Biochemist: An arginine sits on a loop beside a cluster of cysteines in our target, a bacterial restriction alleviation protein of the Lar family. The binder is an antibody Fv, numbered sequentially along each chain.

Target: MMRDLTGKAKPCPMCGSERVYLEEPTYEGIFDVKIRCADCGLMGFKSFMRGAKNPVEKTIDYWNERKYKG

Starting design: VH: EVQLVESGGGLVQPGGSLRLSCAASGFTFSTIRMTWVRQAPGKGLEWVSYIYILTGDIYYADSVKGRFTISRDNSKNTLYLQMNSLRAEDTAVYYCARRSRRRGEPLRYVWGQGTLVTVSS VL: DIQMTQSPSSLSASVGDRVTITCQASQDIIFNLNWYQQKPGKAPKLLIYDISKLQTGVPSRFSGSGSGTDFTFTISSLQPEDIATYYCQQDFPDSMTFGQGTKVEIK

Predicted structure:
């Protein structure tokens, strides 16, 4: 399931697009929380185990800290 | 000026193969998405595939998965569509299209003129 | 794939009439809804992106609205040059789907 992150996550570190989306998993077993730029396709993710605290917020934090090497 | 020119269409029998090309000029491949869209005679538009040039991520419509392969050659500014196991329902004009969006600018789509693929006995 | 159901399939209207076309997505597509115009023998032309934003050079009689799964395209005063087929399109980061199209004719 995709959820819009406009205003919640920083713009894409590669192309500057504000069209940044969260791809939510089922939150079962080992799962990935993914963020994707809708314009250039850049994707970032973090892996978690079922029951992990605040996996979405941690992944947004990871995305917001991300710097792209040219 | 941005231009896209498709080629490689023609008549092919069911079960056959064909490779389409889309030659791009007037821009450098970068943070864009290149797309194949087809339109059967007298019918609506149907997405086939696209590729994000920056990351190489590829997506296909369910109707073509396993039969079609999108690819590109960045040195030639050319997009390809390899079509295998062709069926009569693949008969269509095939368009390539460039999708791009820069920060603070409108979404842009540039389309080619299309190339006709006919799959018939 | 996300399905896009467009209505009506065709319509006839007089010059000056208000024309409305609807599009329904099989799931929430957020803001990823575009509208295209296609004239016979030509490639599609983007008119409206992000539900309601007019593309550069597109006349203001064209507009779009809606949210979630239900979207509307309107021509406020139909002109002869607006004869075409119109498509809605979802443009998600990992998929793309068009509605089946609406053919607009002048009475």

How does the antibody meet that arginine?

Structural biologist: The structures are predictions, and every effect on binding comes from a computed score rather than a measurement. The light chain meets the target's Arg19 and nearby Met2, Asp4 and Tyr21, while the heavy chain covers the target's loop around Asp39 and Cys40. I label binder residues heavy-chain or light-chain; the others belong to the target.

Biochemist: What about heavy-chain T55N+D57Q, in CDR-H2?

Structural biologist: The threonine grazes the target's Gly41 and Leu42, and the aspartate forms a salt bridge with Arg36. The variant ranks about level with its parent. The asparagine finds no steady partner and the glutamine only brushes Arg36, so that bridge seems dispensable. The parent sequence stays.

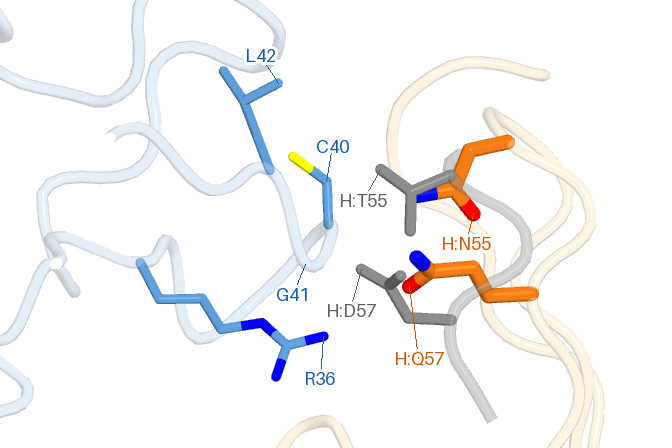
Heavy-chain T55N+D57Q near the target's Arg36, Gly41 and Leu42, with old side chains gray, new ones orange and target residues blue. Each close-up shows one of several predicted models, with close polar atoms joined by dashes; the description keeps to bonds found in a majority of the models.

Biochemist: And heavy-chain L54T + light-chain D50E?

Structural biologist: The leucine rests against the target's Met14 and Cys40; the aspartate, in CDR-L2, pairs with Arg19. Predicted binding is essentially unchanged, and neither edit is kept. Threonine retains only Met14. The longer glutamate lies against Arg19 without a salt bridge and approaches the acidic Glu18 and Asp39, apparently at little net cost.

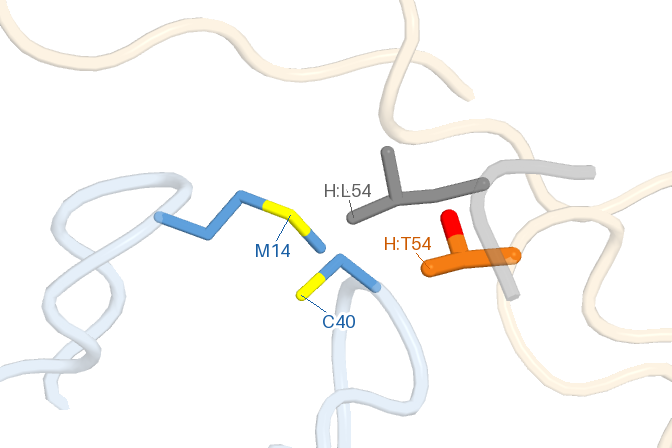
Heavy-chain L54T beside the target's Met14 and Cys40.

Biochemist: How does heavy-chain T55Y + light-chain I30L fare?

Structural biologist: The threonine skims the target's Gly41 and Leu42, while the CDR-L1 isoleucine packs against Asp4 and Tyr21. This variant is inferior by the score and is dropped. It has no reliable docked arrangement, so I cannot tell whether the bulky ring or the altered branching is responsible.

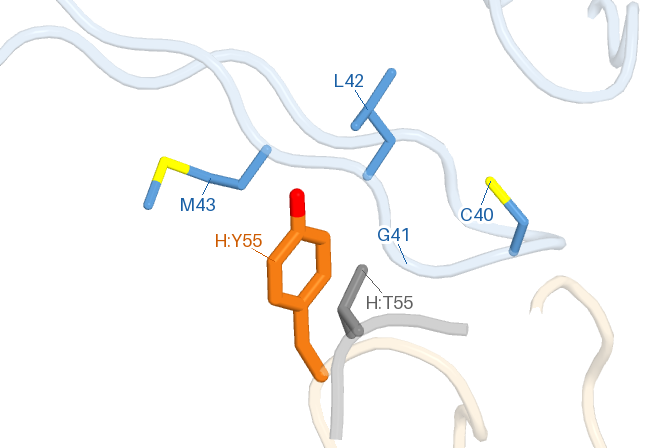
Heavy-chain T55Y near the target's Cys40, Gly41 and Leu42.

Biochemist: What happens with heavy-chain T31S+Y52R?

Structural biologist: Both original residues touch the target's Cys40, and the tyrosine also covers Gly41. The score hardly moves, so the parent sequence stands. Serine contacts Cys15 and Asp39, and arginine hydrogen-bonds to the Asp39 backbone while staying on Gly41. Hydrogen bonds to Ala38 and Tyr21 disappear elsewhere, perhaps cancelling any gain.

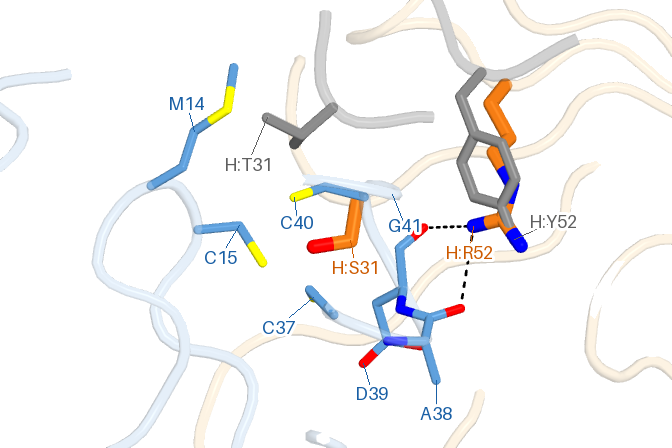
Heavy-chain T31S+Y52R by the target's Cys15, Asp39, Cys40 and Gly41.

Biochemist: And light-chain D50Q alone?

Structural biologist: That removes the charge paired with the target's Arg19. Predicted binding is about the same, and the edit is not adopted. Glutamine still lies against the arginine, and heavy-chain Ile32 picks up Asp39 and Cys40. As with glutamate here, the salt bridge looks replaceable.

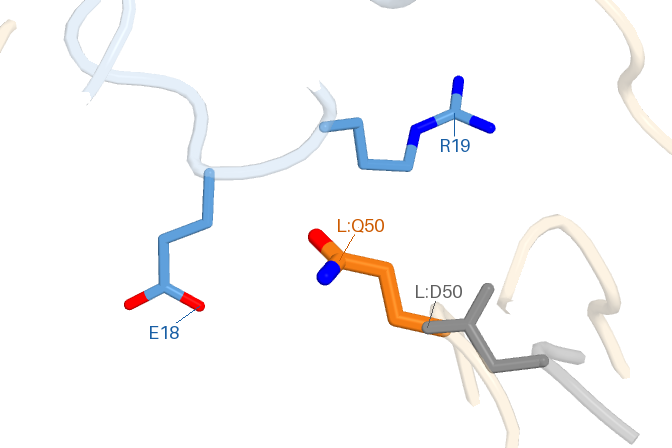
Light-chain D50Q next to the target's Glu18 and Arg19.

Biochemist: What does light-chain I30V do?

Structural biologist: It shortens the side chain touching the target's Asp4 and Tyr21. The variant ranks alongside the parent sequence, which remains in place. Valine keeps Asp4 but loses Tyr21, suggesting that this particular contact contributes little.

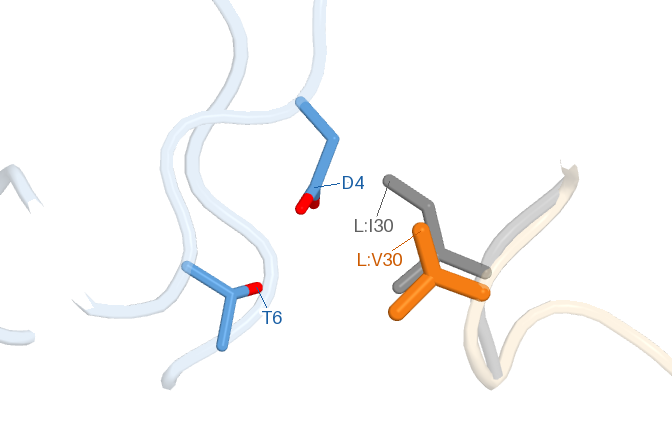
Light-chain I30V near the target's Asp4 and Thr6, with the old binder laid onto the new pose.

Biochemist: How about heavy-chain Y52D+R99P + light-chain D50G?

Structural biologist: The tyrosine covers the target's Cys40 and Gly41, and the aspartate pairs with Arg19. The CDR-H3 arginine bridges to Asp39 and hydrogen-bonds to the Ala38 backbone, though it sits near the like-charged Arg19. Predicted binding is weaker, so we keep the parent. No trustworthy pose emerges. Removing a positive charge and adding a negative one near Asp39 may hurt, but the edits cannot be separated.

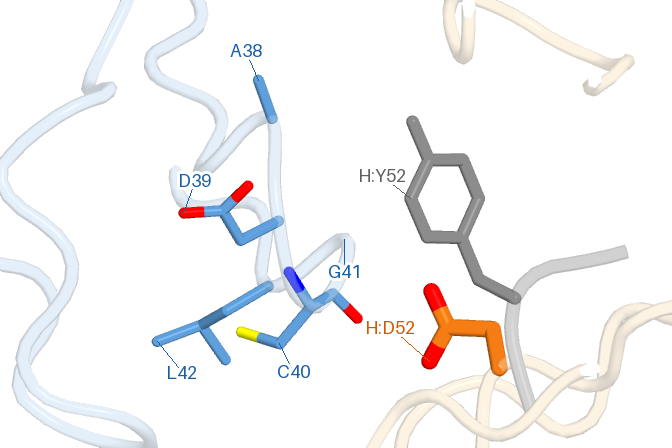
Heavy-chain Y52D by the target's Asp39, Cys40 and Gly41.

Biochemist: And heavy-chain Y52S+L54V + light-chain N32I?

Structural biologist: The tyrosine and leucine together cover the target's Met14, Cys40 and Gly41; the asparagine hydrogen-bonds to Arg19 and Tyr21. The variant ranks lower and is set aside. Its placement is uncertain, but smaller side chains could leave the cysteine loop uncovered, and isoleucine's side chain cannot make hydrogen bonds.

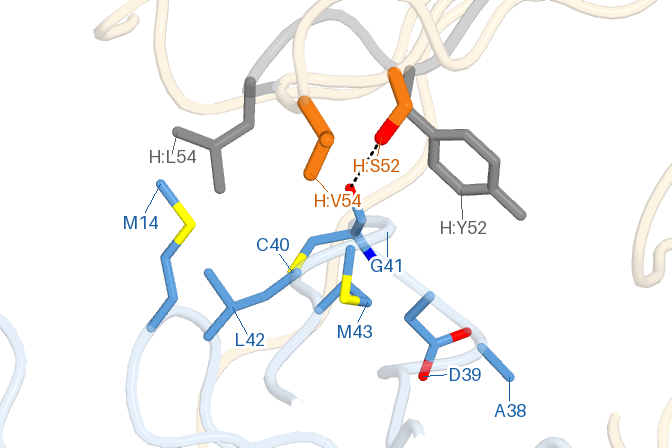
Heavy-chain Y52S+L54V near the target's Met14, Cys40 and Gly41.

Biochemist: What about light-chain F31W?

Structural biologist: This CDR-L1 phenylalanine only brushes the target's Arg19. The edit is predicted to improve binding and enters the parent sequence. Tryptophan packs against Asp4, Arg19, Tyr21 and Ala38, and hydrogen-bonds to Asp4. Its broad ring and NH donor probably suit this partly polar surface, outweighing the lost salt bridge from heavy-chain Asp57 and hydrogen bond from light-chain Asn32 to Tyr21.

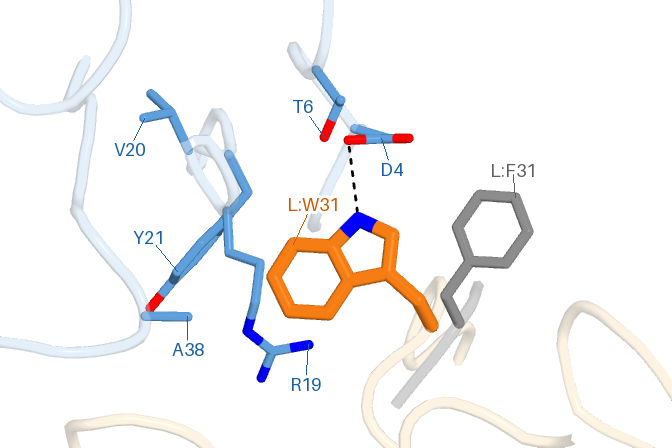
Light-chain F31W among the target's Asp4, Arg19, Tyr21 and Ala38.

Biochemist: From there, what of heavy-chain Y52F + light-chain W31F+M96E?

Structural biologist: The tyrosine lies on the target's Cys40 and Gly41, the tryptophan makes the contacts just described, and the methionine has no steady partner. The variant is predicted to bind more weakly and is discarded. Heavy-chain Phe52 adds Ala38 and Asp39, while the glutamate finds nothing. Light-chain Phe31 loses Ala38 and the bond to Asp4, a plausible cause, though not an isolated one.

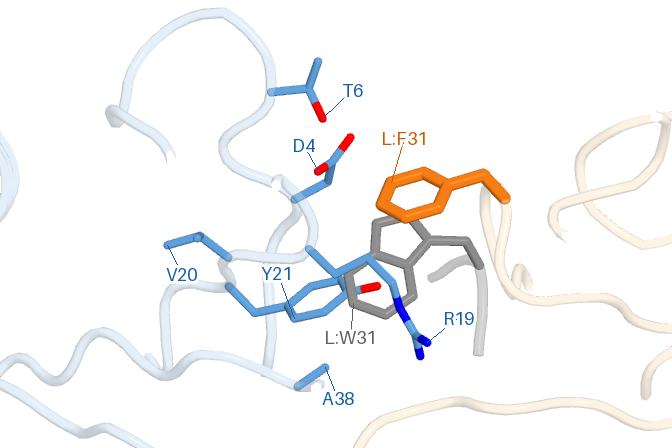
Light-chain W31F facing the target's Asp4, Arg19, Tyr21 and Ala38.

Biochemist: And heavy-chain D57P + light-chain P93E?

Structural biologist: The aspartate now just grazes the target's Gly41, while the CDR-L3 proline nestles against Tyr21, Arg36 and Ala38. Predicted binding is much weaker, leaving the parent unchanged. Without a dependable pose I can only infer that adding one proline and removing another reshapes the loops, or that glutamate fits poorly in the proline's place.

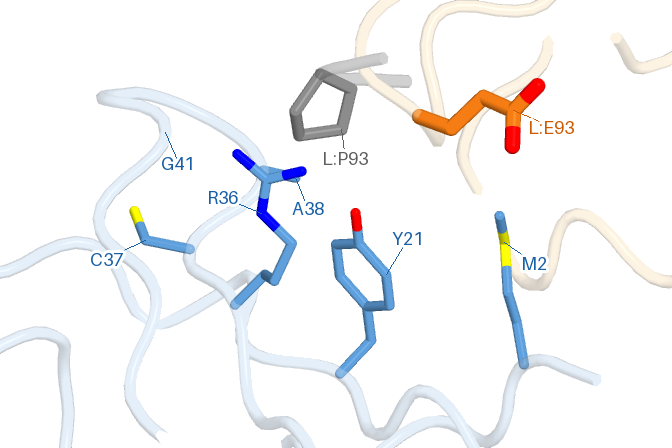
Light-chain P93E near the target's Tyr21, Arg36 and Ala38, with the variant laid onto the earlier design's pose.

Biochemist: What comes of heavy-chain I53L+L54F + light-chain W31F?

Structural biologist: The isoleucine has no regular target contact, the leucine touches Met14, and the tryptophan spans Asp4, Arg19, Tyr21 and Ala38. This variant ranks far lower and goes no further. Its docking is unresolved. Losing the tryptophan probably contributes, but the CDR-H2 edits may share the blame.

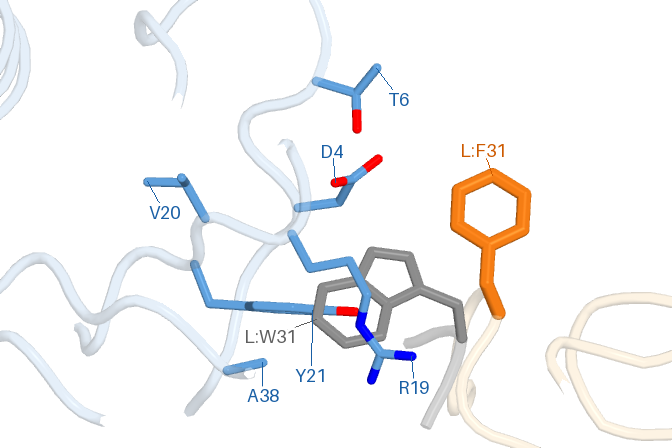
Light-chain W31F beside the target's Asp4, Arg19 and Tyr21.

Biochemist: How does light-chain F92W compare?

Structural biologist: The CDR-L3 phenylalanine sits on the target's Met2 and Tyr21. The edit is predicted to impair binding, so phenylalanine stays. Tryptophan reaches the same partners, but light-chain Ile30 loses both of them and heavy-chain Arg101 stops packing against Arg19. The larger ring may displace its neighbours without adding anything.

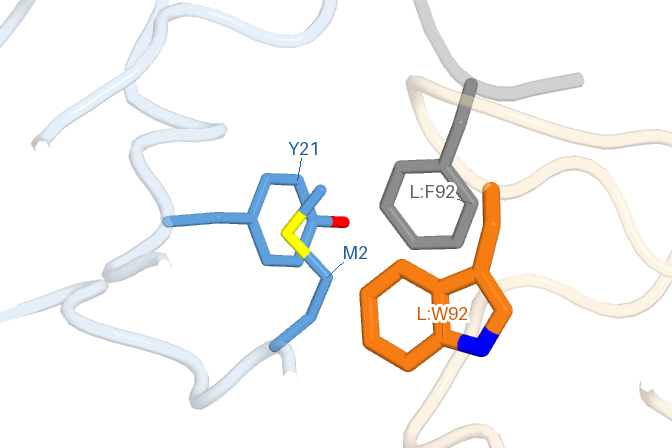
Light-chain F92W against the target's Met2 and Tyr21.

Biochemist: And heavy-chain I32L+Y52F + light-chain D28N?

Structural biologist: The isoleucine lacks a steady partner, the tyrosine covers the target's Cys40 and Gly41, and the aspartate skims Met2. The variant is superior by the score and becomes the parent sequence. The edited positions keep much the same contacts, so they do not explain the gain. Elsewhere, heavy-chain Arg33 bonds to the Ala38 backbone, heavy-chain Leu54 regains Cys40, and heavy-chain Arg99 is no longer close to Arg19. Subtle repositioning may help, but no single edit earns the credit.

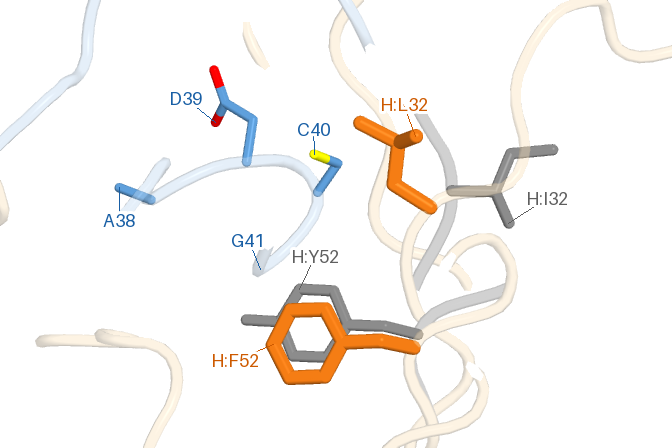
Heavy-chain I32L+Y52F near the target's Asp39, Cys40 and Gly41.

Biochemist: What about heavy-chain Y59I+R99K?

Structural biologist: The tyrosine hydrogen-bonds to the target's Arg36, and the arginine pairs with Asp39. The variant is predicted to bind more tightly, and both edits carry forward. Isoleucine makes no steady contact. Lysine keeps the salt bridge and also packs against Asp39, although it is near Arg19. Heavy-chain Leu32 reaches Cys15, and heavy-chain Arg101 shifts from Arg19 to hydrogen-bond with Ser17. A better fit along these loops is the likely benefit of the pair.

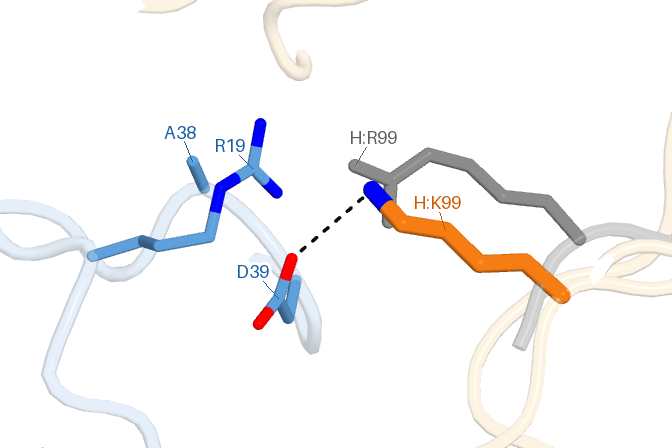
Heavy-chain R99K by the target's Arg19, Ala38 and Asp39.

Biochemist: And heavy-chain R101H?

Structural biologist: This CDR-H3 arginine bonds to the target's Ser17, packs against it and forms a salt bridge with Asp39. The variant is far inferior by the score, so arginine stays. Histidine merely brushes Cys15, and light-chain Trp31 loses its bond to Asp4. A shorter, mostly uncharged side chain apparently cannot link Ser17 and Asp39.

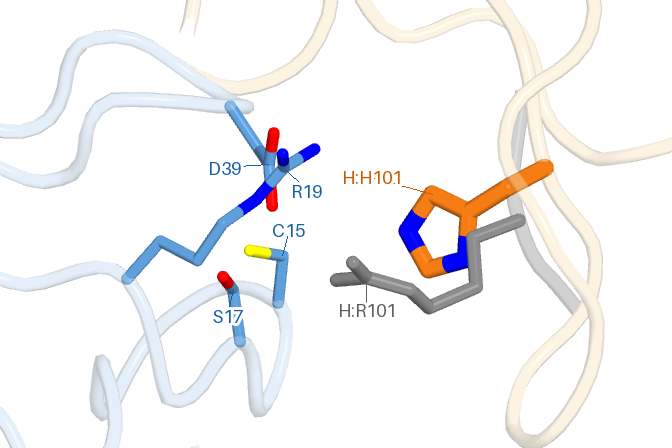
Heavy-chain R101H near the target's Cys15, Ser17 and Asp39.

Biochemist: What happens with heavy-chain L107H + light-chain W31K?

Structural biologist: The CDR-H3 leucine lies against the target's Arg19 and Asp39; the tryptophan bonds to Asp4 and also covers Arg19, Tyr21 and Ala38. Predicted binding is far weaker, and neither edit survives. Lysine forms a salt bridge with Asp4 and hydrogen bonds to Thr6 and the Glu18 backbone, but abandons Tyr21 and Ala38. Histidine only grazes Asp39, and heavy-chain Arg101 loses Ser17 and Asp39. The new polar bonds seem unable to offset these losses, whichever edit matters more.

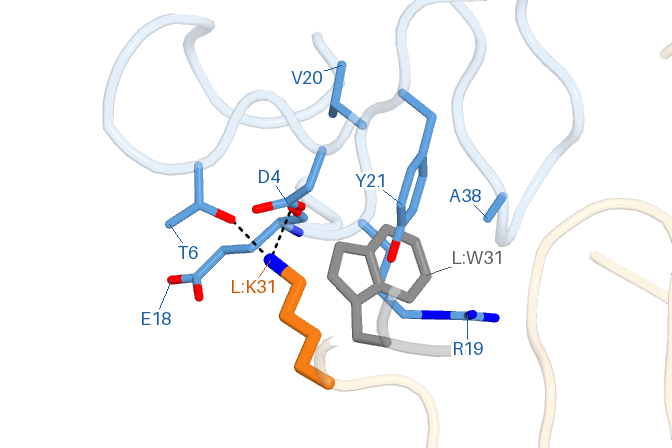
Light-chain W31K among the target's Asp4, Thr6, Glu18, Arg19 and Tyr21.

Biochemist: And light-chain N28S?

Structural biologist: The CDR-L1 asparagine makes only glancing contact with the target's Met2. The variant ranks much lower and is dropped. Serine touches Met2 just as lightly, so the local contacts do not account for it. Heavy-chain Leu32 loses Cys15, light-chain Pro93 loses Arg36, and heavy-chain Arg101 nears Arg19, which may reflect a wider shift.

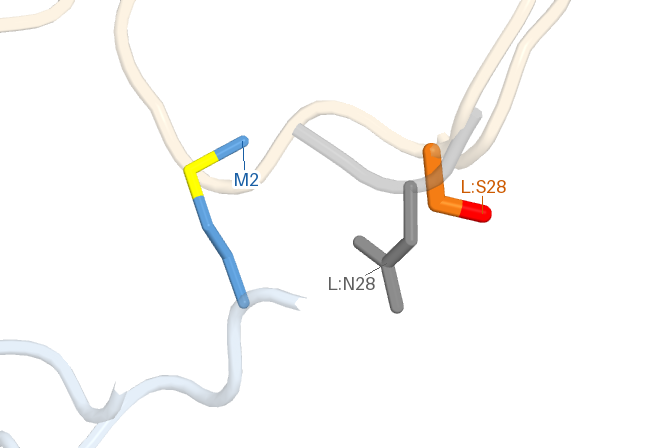
Light-chain N28S near the target's Met2.

Biochemist: Which design comes out best overall?

Structural biologist: The one carrying heavy-chain I32L+Y52F+Y59I+R99K and light-chain D28N+F31W. It ranks far higher than the start, and its interface is predicted with confidence.

Final design: VH: EVQLVESGGGLVQPGGSLRLSCAASGFTFSTLRMTWVRQAPGKGLEWVSYIFILTGDIIYADSVKGRFTISRDNSKNTLYLQMNSLRAEDTAVYYCARKSRRRGEPLRYVWGQGTLVTVSS VL: DIQMTQSPSSLSASVGDRVTITCQASQNIIWNLNWYQQKPGKAPKLLIYDISKLQTGVPSRFSGSGSGTDFTFTISSLQPEDIATYYCQQDFPDSMTFGQGTKVEIK

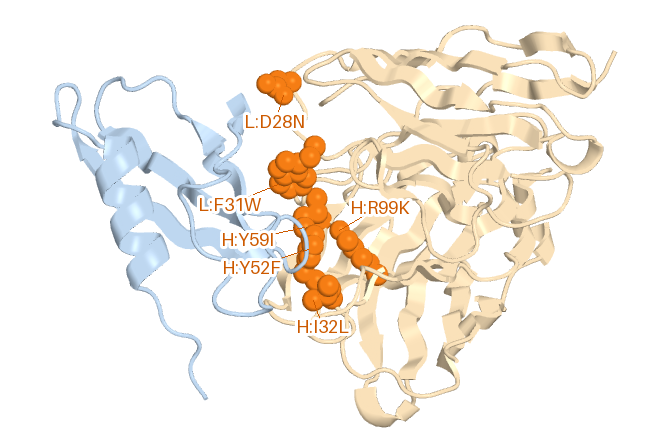
The whole final complex, with the target pale blue, the binder pale orange and side chains that differ from the start as orange spheres.

Biochemist: So what does this target want from a binder?

Structural biologist: The predictions favor a broad ring with a hydrogen-bond donor over the target's Asp4, Arg19, Tyr21 and Ala38, supplied by light-chain Trp31. They also favor long, positive side chains at Asp39: heavy-chain Lys99 and Arg101, the latter also reaching Ser17.

Nonpolar packing surrounds these anchors. Heavy-chain Leu32, Phe52 and Leu54 cover the target's cysteine loops, and heavy-chain Leu107 lies against Arg19 and Asp39. Light-chain Ile30, Phe92 and Pro93 gather around Tyr21. Light-chain Asn32, Asp50 and Asp91 give Arg19 polar partners, and light-chain Asp94 pairs with Arg36, though not every salt bridge matters: those from light-chain Asp50 and heavy-chain Asp57 can go with little predicted cost in the starting design.

The predictions argue against histidine at heavy-chain 101, tryptophan at light-chain 92 and serine at light-chain 28. Combinations that replace light-chain Trp31, add or remove loop prolines, or put a small residue at heavy-chain 52 also rank lower, though individual blame there is less certain.